Client: The target is the UPF0102 protein GCM10011342_25150 from Alphaproteobacteria: MPARLTRQQAERRGRLAESIAALLLRLKGYRILAMRYKARGGEVDIVASRAGILVFVEVKARASHEAGITAVTAQARQRIAVAAERFISHKRLHPVPACRYDLITVRHLTPRHHKNAWRAGD

The starting nanobody, numbered sequentially along its chain: QVQLQESGGGLVQPGGSLRLSCAASGSTFSLFAMGWYRQVPGKERELVATIFLLGTTIFADSARGRFTISRGNAKNTVYLQMNNLKPEDTAVYYCWSAIPGAELTQTWGQGTQVTVSS

The predicted pose of the binder on its target:
Amino acid sequence: MPARLTRQQAERRGRLAESIAALLLRLKGYRILAMRYKARGGEVDIVASRAGILVFVEVKARASHEAGITAVTAQARQRIAVAAERFISHKRLHPVPACRYDLITVRHLTPRHHKNAWRAGD
Amino acid sequence: QVQLQESGGGLVQPGGSLRLSCAASGSTFSLFAMGWYRQVPGKERELVATIFLLGTTIFADSARGRFTISRGNAKNTVYLQMNNLKPEDTAVYYCWSAIPGAELTQTWGQGTQVTVSS
């Protein structure tokens, strides 16, 4: 039987995964604008930018990359979309910059970056 | 290949109202953001209002309180209701949209003239 993570172990795994994801993004030339961004009705793990493109990144640590991909539910995408709108509005970004939704899955400390993983309104 | 078509511009007296409409074609999904910019000859385009897919709005200070913006997500339409119009609102009004993606995809309409004059 696979071992079930405690709540504390899952929290640490998630935070480690976010740190790994942030490092990967920095190595790829992204500037990190926010970590664990929260707004009324929404949240997203990382907000980053590169080459004038604003990227909203969700991070999923799972036993496989495939499990990480399926862990991003429609409800999660909705909350990320709310966070994106509020980030752009709060920062008063005009004109609205090009935006992208990315997913970083982490398996055994190995990240995989899935660019443009879904579109707004999906 | 999103294309935007504005309508509703025209000549109106100070204090009057106009409703601008814009329809997007060439997209099977709802657009992330839609809105309006305006341009007076010799000046750069300036924001009037933006509305996002989930209803968040941004207004320029000059439009706040007099203009409202709404959208129909299923049809990718956006509307600008302009009330208490003033001569300084005279401009070409451009519909604008943004699509999230790996490439920058912003699209502008051809513009509709709004003239506020006695």

All the structures and binding effects we discuss are computed, not measured.

The first round is L54P/T56R/T57P, in the binder's CDR2. L54 lies against target Q78, A81, V82 and E85. Its backbone hydrogen-bonds to E85, as does T56, while T57 grazes target S89. What is your verdict: a help, a hindrance, or neither?

Consultant: A large predicted hindrance. No reliable bound arrangement emerges. Proline has no backbone NH to donate and restricts the chain, so two of them may distort this loop. The starting design remains our reference.

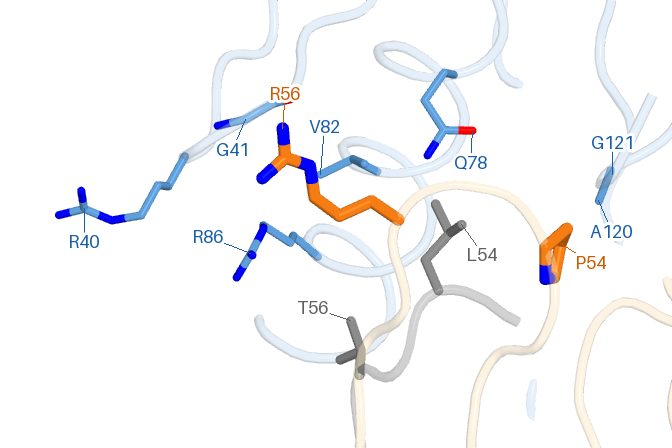
L54P and T56R overlaid on the reference pose near target Q78, V82 and R86, with old side chains gray, new ones orange and target residues blue. The close-ups each come from a single predicted structure, whose polar contacts are dashed; only those that persist from model to model count as bonds in the text.

Client: Should F32W/T56E/I58S go into affinity maturation? F32, in CDR1, sits against target I88, V96, C99 and A120. T56 bonds to target E85, and I58 rests on target S89.

Consultant: Optional; predicted binding is about the same, so the reference stays. W32 keeps the same partners. E56 trades the E85 bond for a salt bridge to target R86 and a hydrogen bond to target S89. Binder Y37 and L53 lose packing, so gains and losses may cancel.

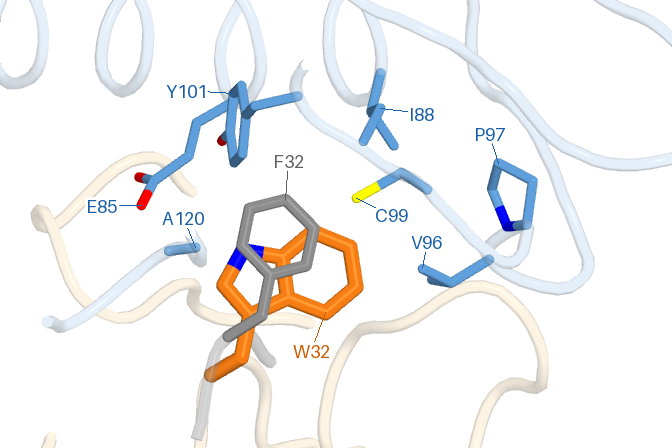
F32W among target I88, V96, C99 and A120.

Client: Assess whether S30Y/F52L is likely to gain or lose affinity. S30, in CDR1, just brushes target A120; F52, in CDR2, covers target E85, I88 and V96.

Consultant: Likely to gain a great deal, and this becomes the reference. L52 keeps those partners, while Y30 makes no lasting contact. Binder A33 now meets target V96, and the binder's F59 backbone bonds to target R92, though some packing is lost elsewhere. The binder may settle differently, but these contacts don't clearly explain so large a gain.

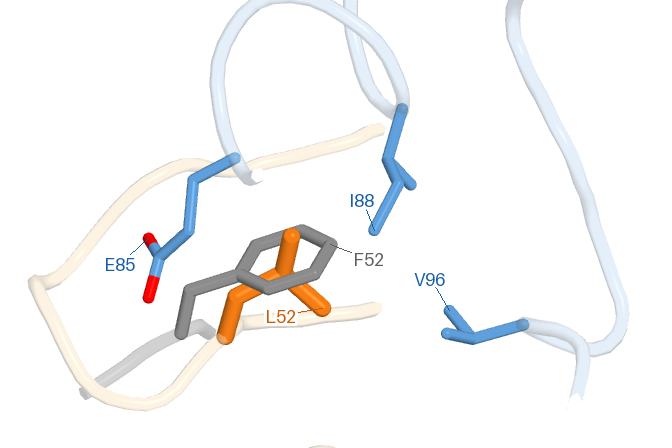
F52L beside target E85, I88 and V96.

Client: Evaluate L52F/L54A/A102P: better binder, worse, or equivalent? L52 touches target E85, I88 and V96, and L54 touches target A81, V82 and E85. A102, in CDR3, skims target I53.

Consultant: A far worse binder, by prediction. F52 keeps the same neighbors and P102 makes only glancing contacts. A54 retains the backbone bond to target E85 but loses the packing, probably because a methyl group cannot reach across the helix surface. The new A33 and F59 contacts on the binder also disappear.

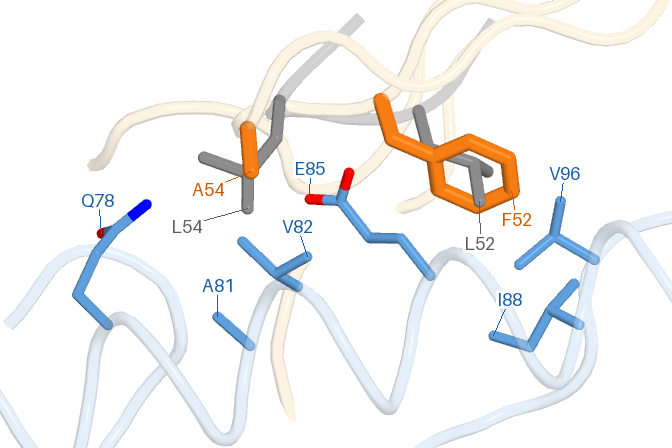
L52F and L54A with target A81, V82, E85, I88 and V96.

Client: Say whether L54E/L104Q raises binding. L54 covers target A81, V82 and E85, and L104, in CDR3, leans on target A98.

Consultant: It doesn't; predicted binding falls sharply, with no dependable pose. Both edits make hydrophobic contacts polar, and E54 would put a negative charge beside target E85. Either could contribute.

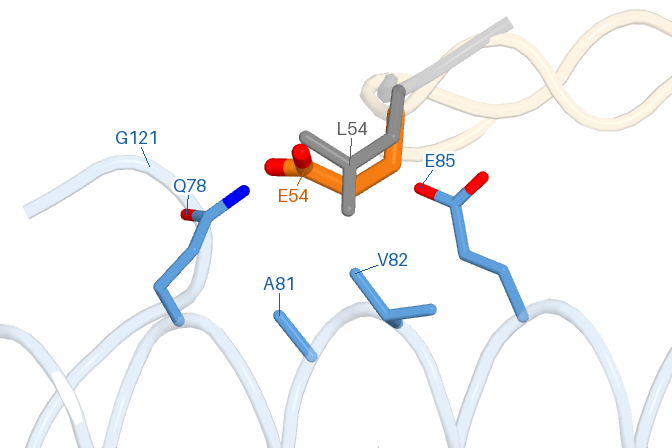
L54E overlaid on the reference pose near target A81, V82 and E85.

Client: Does L53P/L54R push affinity up or down, in your opinion? Both CDR2 leucines bond to target E85 through their backbones. L53 also touches target A120, and L54 target A81 and V82.

Consultant: Far down, in the prediction. R54 keeps the leucine's contacts, but P53 loses its hydrogen bond and its packing, and binder T56 loses its backbone bond to target E85. I infer that a positive charge near that glutamate cannot make up for a disturbed loop backbone.

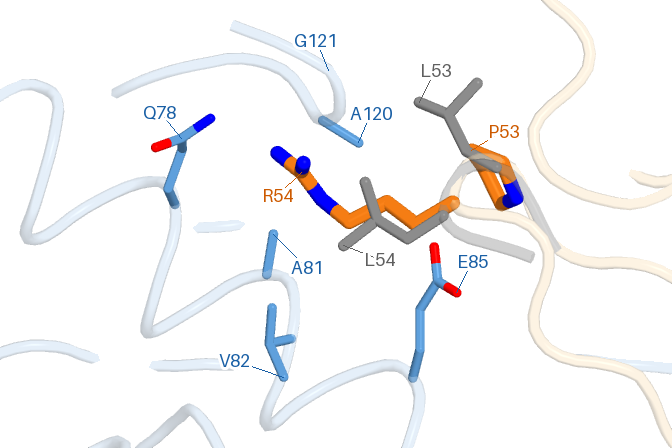
L53P and L54R around target A81, V82, E85 and A120.

Client: What is your verdict on A33R/L54K/E103R? A33, in CDR1, touches target V96, L54 sits on target A81, V82 and E85, and E103, in CDR3, has no regular partner.

Consultant: A severe predicted hindrance: the complex has no convincing arrangement. Two long, charged side chains replace nonpolar ones at hydrophobic contacts, and the added positive charge may suit this arginine-rich target poorly.

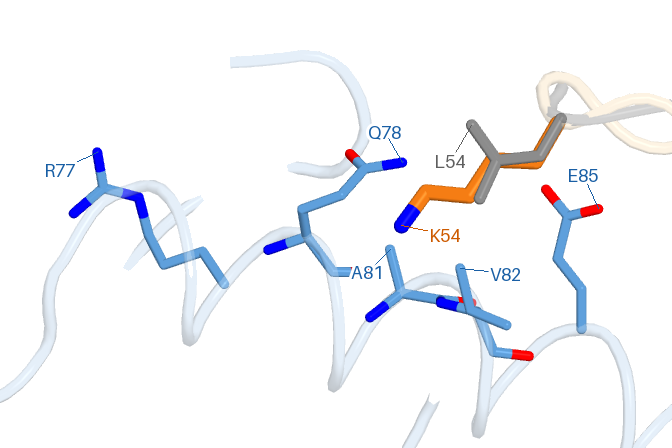
L54K overlaid on the reference pose near target R77, A81, V82 and E85.

Client: Should L53S/L54H/T57R go forward? The two leucines hold target E85 by their backbones and cover target A120, A81 and V82 between them. T57 only grazes target S89.

Consultant: No; it is predicted to undermine binding badly, leaving no trustworthy pose. Serine and histidine can still make backbone bonds, so the loss of the loop's hydrophobic surface is a plausible cause, though R57 may contribute.

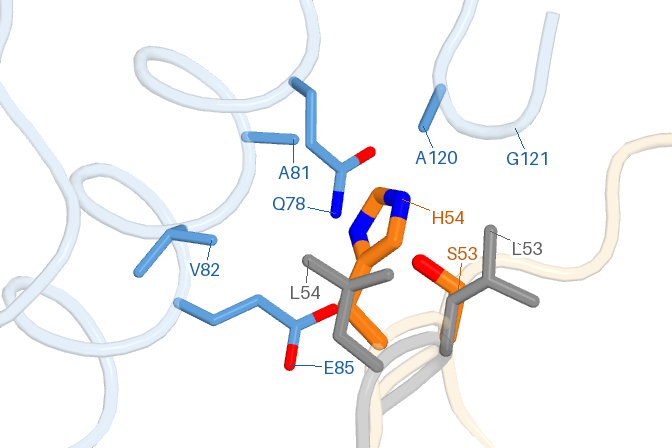
L53S and L54H overlaid on the reference pose near target V82, E85 and A120.

Client: Is L52Y/G101T likely to gain or lose affinity? L52 sits against target E85, I88 and V96, while G101, in CDR3, makes no consistent contact.

Consultant: Likely to lose a lot; the binder cannot be placed reliably. Phenylalanine fits at 52 in the starting design, so tyrosine's hydroxyl is more suspect than its ring. Threonine might also prevent a loop shape that glycine allows.

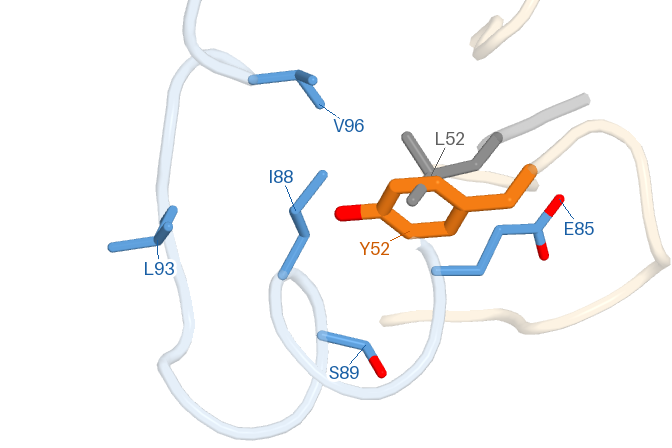
L52Y with target E85, I88, S89, L93 and V96.

Client: Evaluate L52T/T56V/G101A. L52 covers target I88, V96 and E85, T56 bonds to that glutamate through both backbone and side chain, and G101 has no steady partner.

Consultant: A much worse predicted binder, again without a credible pose. Threonine may be too small and polar for the patch under 52. This round also replaces G101, as the previous one does, so the cause stays ambiguous.

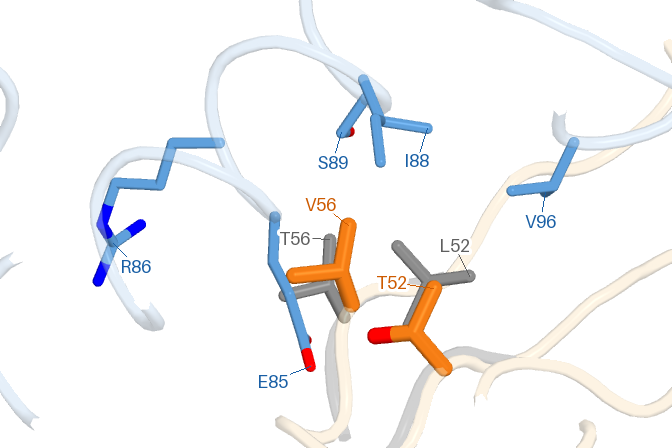
L52T and T56V overlaid on the reference pose near target E85, R86, I88 and V96.

Client: Say whether L52F/L53V/L54A raises binding. L52 meets target E85, I88 and V96; L53 meets target A120; L54 meets target A81 and V82. The last two also bond to E85.

Consultant: It doesn't; predicted binding is far lower. F52 keeps its partners and V53 still reaches target A120, but 53 loses its backbone bond and A54 again loses its packing. The binder's G101 gains a backbone bond to target C99, apparently too little to offset the weaker hold on the helix.

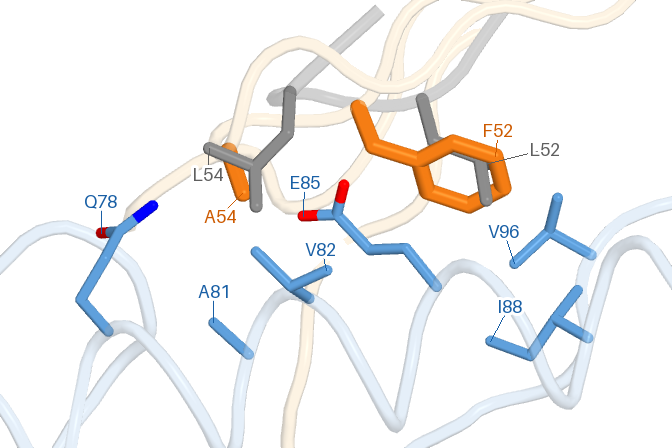
L52F and L54A beside target A81, V82, E85, I88 and V96.

Client: Up or down for the affinity of T56V/I58L/A98N? T56 hydrogen-bonds to target E85, and I58 rests on target I88 and S89. The binder's A98, in CDR3, brushes target V96.

Consultant: Up, the prediction says, and this is the new reference. V56 gives up the hydrogen bonds but still lies against target E85. L58 shifts to target R92 and H94, N98 bonds to the backbone of target P97, and framework Y37 bonds to target H94, though binder L104 leaves target A98. Better engagement of this target loop may explain the gain. It also shows that T56V is tolerable in this combination.

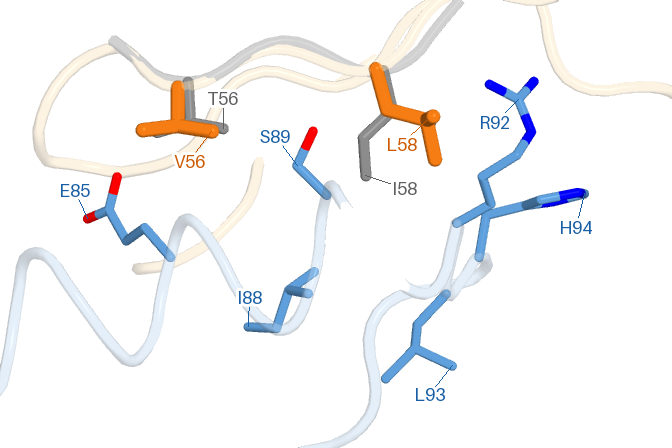
T56V and I58L along target E85, I88, S89, R92 and H94.

Client: Is F32Y/A102P/E103S a help, a hindrance, or neither? F32 nestles among target E85, I88, V96, C99 and A120. A102 and E103 have no persistent contacts.

Consultant: A predicted hindrance, though milder than the earlier losses. Y32 loses target E85 and C99, perhaps because its hydroxyl suits this largely nonpolar site poorly. P102 touches target R100, S103 skims target A98, and the binder's G101 bonds to target C99, but these evidently don't compensate.

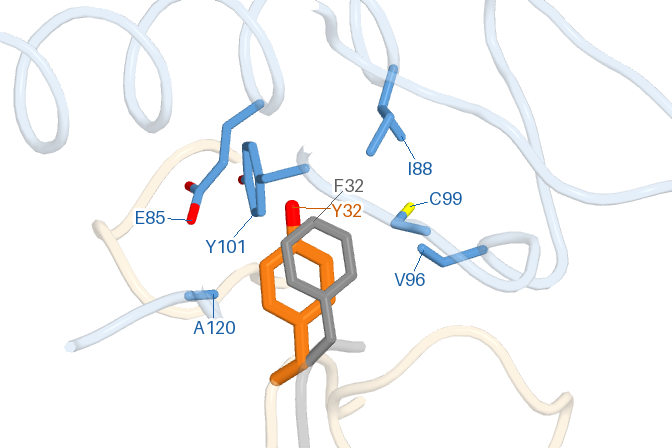
F32Y among target E85, I88, V96, C99 and A120.

Client: Should F32K/A33M/L54K go into maturation? F32 fills the site around target I88, V96 and C99, A33 touches target V96, and L54 covers target A81, V82 and E85.

Consultant: No; it is expected to damage binding heavily, and no clear pose remains. Lysines at two hydrophobic contacts would be costly to shield from water, and methionine may crowd position 33.

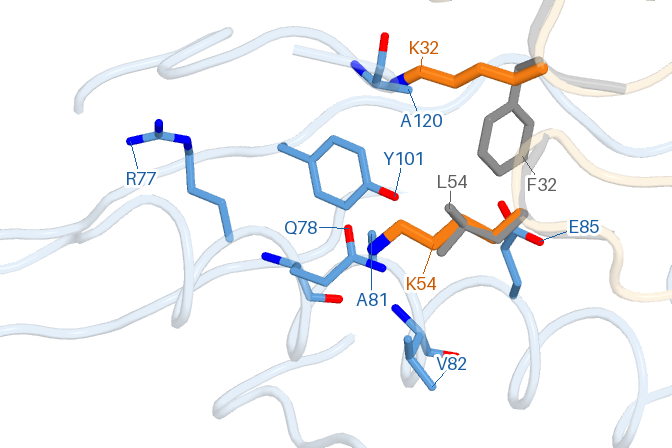
F32K and L54K overlaid on the reference pose near target V82, E85, Y101 and A120.

Client: Assess F32W/L52Y/N98M for gain or loss. F32 and L52 share target E85, I88 and V96, and N98 bonds to the backbone of target P97.

Consultant: Likely a large loss of affinity, with no well-defined complex. Tryptophan is tolerated at 32 in the second round, but with tyrosine alongside it may overcrowd the shared patch. Methionine also cannot reproduce the asparagine's hydrogen bond.

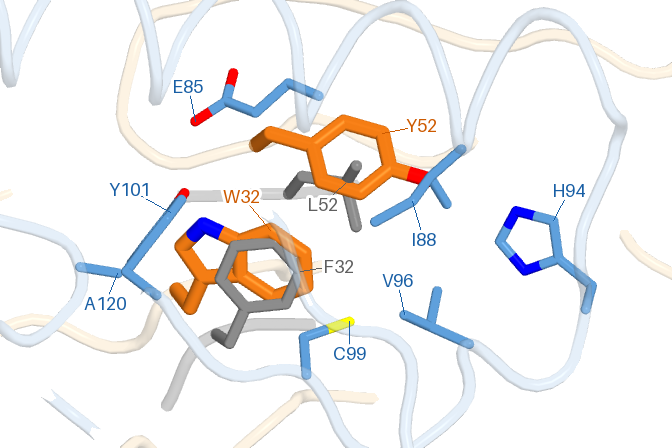
F32W and L52Y around target E85, I88, V96 and C99.

Client: Evaluate L52F/P100Q/A102P: better, worse, or equivalent? L52 contacts target E85, I88 and V96. P100 and A102, in CDR3, make no sustained contact.

Consultant: A better predicted binder, and the new reference. F52 keeps the same partners. Q100 bonds to the backbones of target C99 and A120, lies against target Y101, and bonds to target R119 through its own backbone. The binder's G101 pairs with the target C99 backbone, while P102 touches only lightly. A few contacts with target H94 and V96 go. Q100 is the likeliest contributor, since the other two edits also appear in losing rounds, but it is never tried alone.

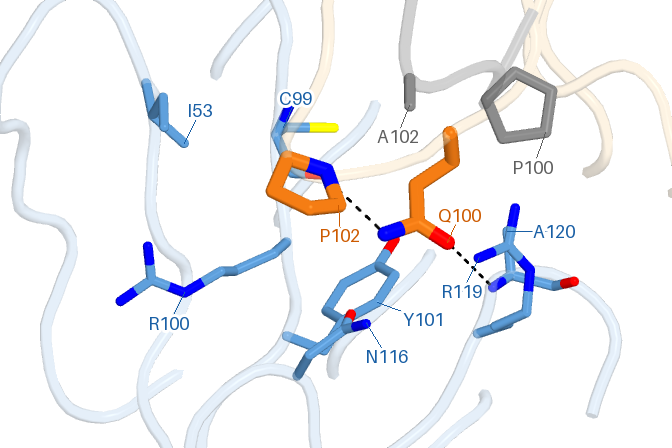
P100Q and A102P near target C99, R100, Y101, R119 and A120, with the two binders superimposed.

Client: Which design is best overall?

Consultant: That last one, predicted to bind far better than the start, with a confidently modelled interface. It carries S30Y/T56V/I58L/A98N/P100Q/A102P, and position 52 is back to phenylalanine.

Its sequence is: QVQLQESGGGLVQPGGSLRLSCAASGSTFYLFAMGWYRQVPGKERELVATIFLLGVTLFADSARGRFTISRGNAKNTVYLQMNNLKPEDTAVYYCWSNIQGPELTQTWGQGTQVTVSS

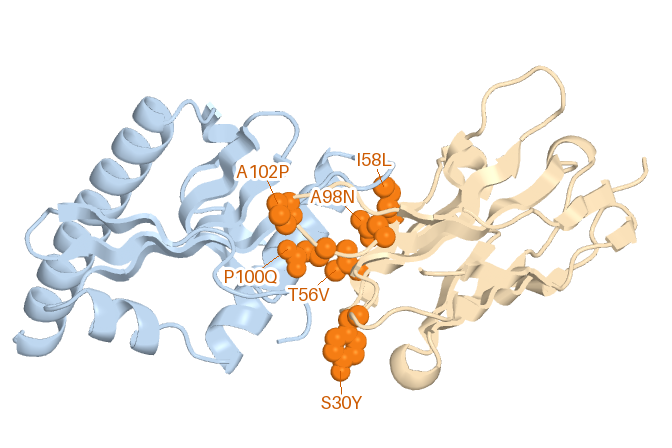
The whole final complex, with the target pale blue, the binder pale orange and side chains that differ from the start as orange spheres.

Client: What does this target want from a binder?

Consultant: The predictions favor a hydrophobic center with hydrogen bonds around it. Target I88 and V96 take phenylalanine at binder position 32 and phenylalanine or leucine at 52. Binder L53 covers target A120, and L54 covers target A81 and V82 while its backbone bonds to E85. Every round replacing L54 fares far worse, although each includes other edits.

Around that center, they favor V56 and L58 along the target's helix and following loop, with binder F59 and D61 engaging target R92 by a backbone bond and a salt bridge. In CDR3, they favor glutamine at 100 and glycine at 101, bonding to the target backbone at C99.

They disfavor proline in CDR2, tyrosine at 32 or 52, and charged or undersized side chains at the hydrophobic contacts. Since the edits always come in groups, each preference remains an inference.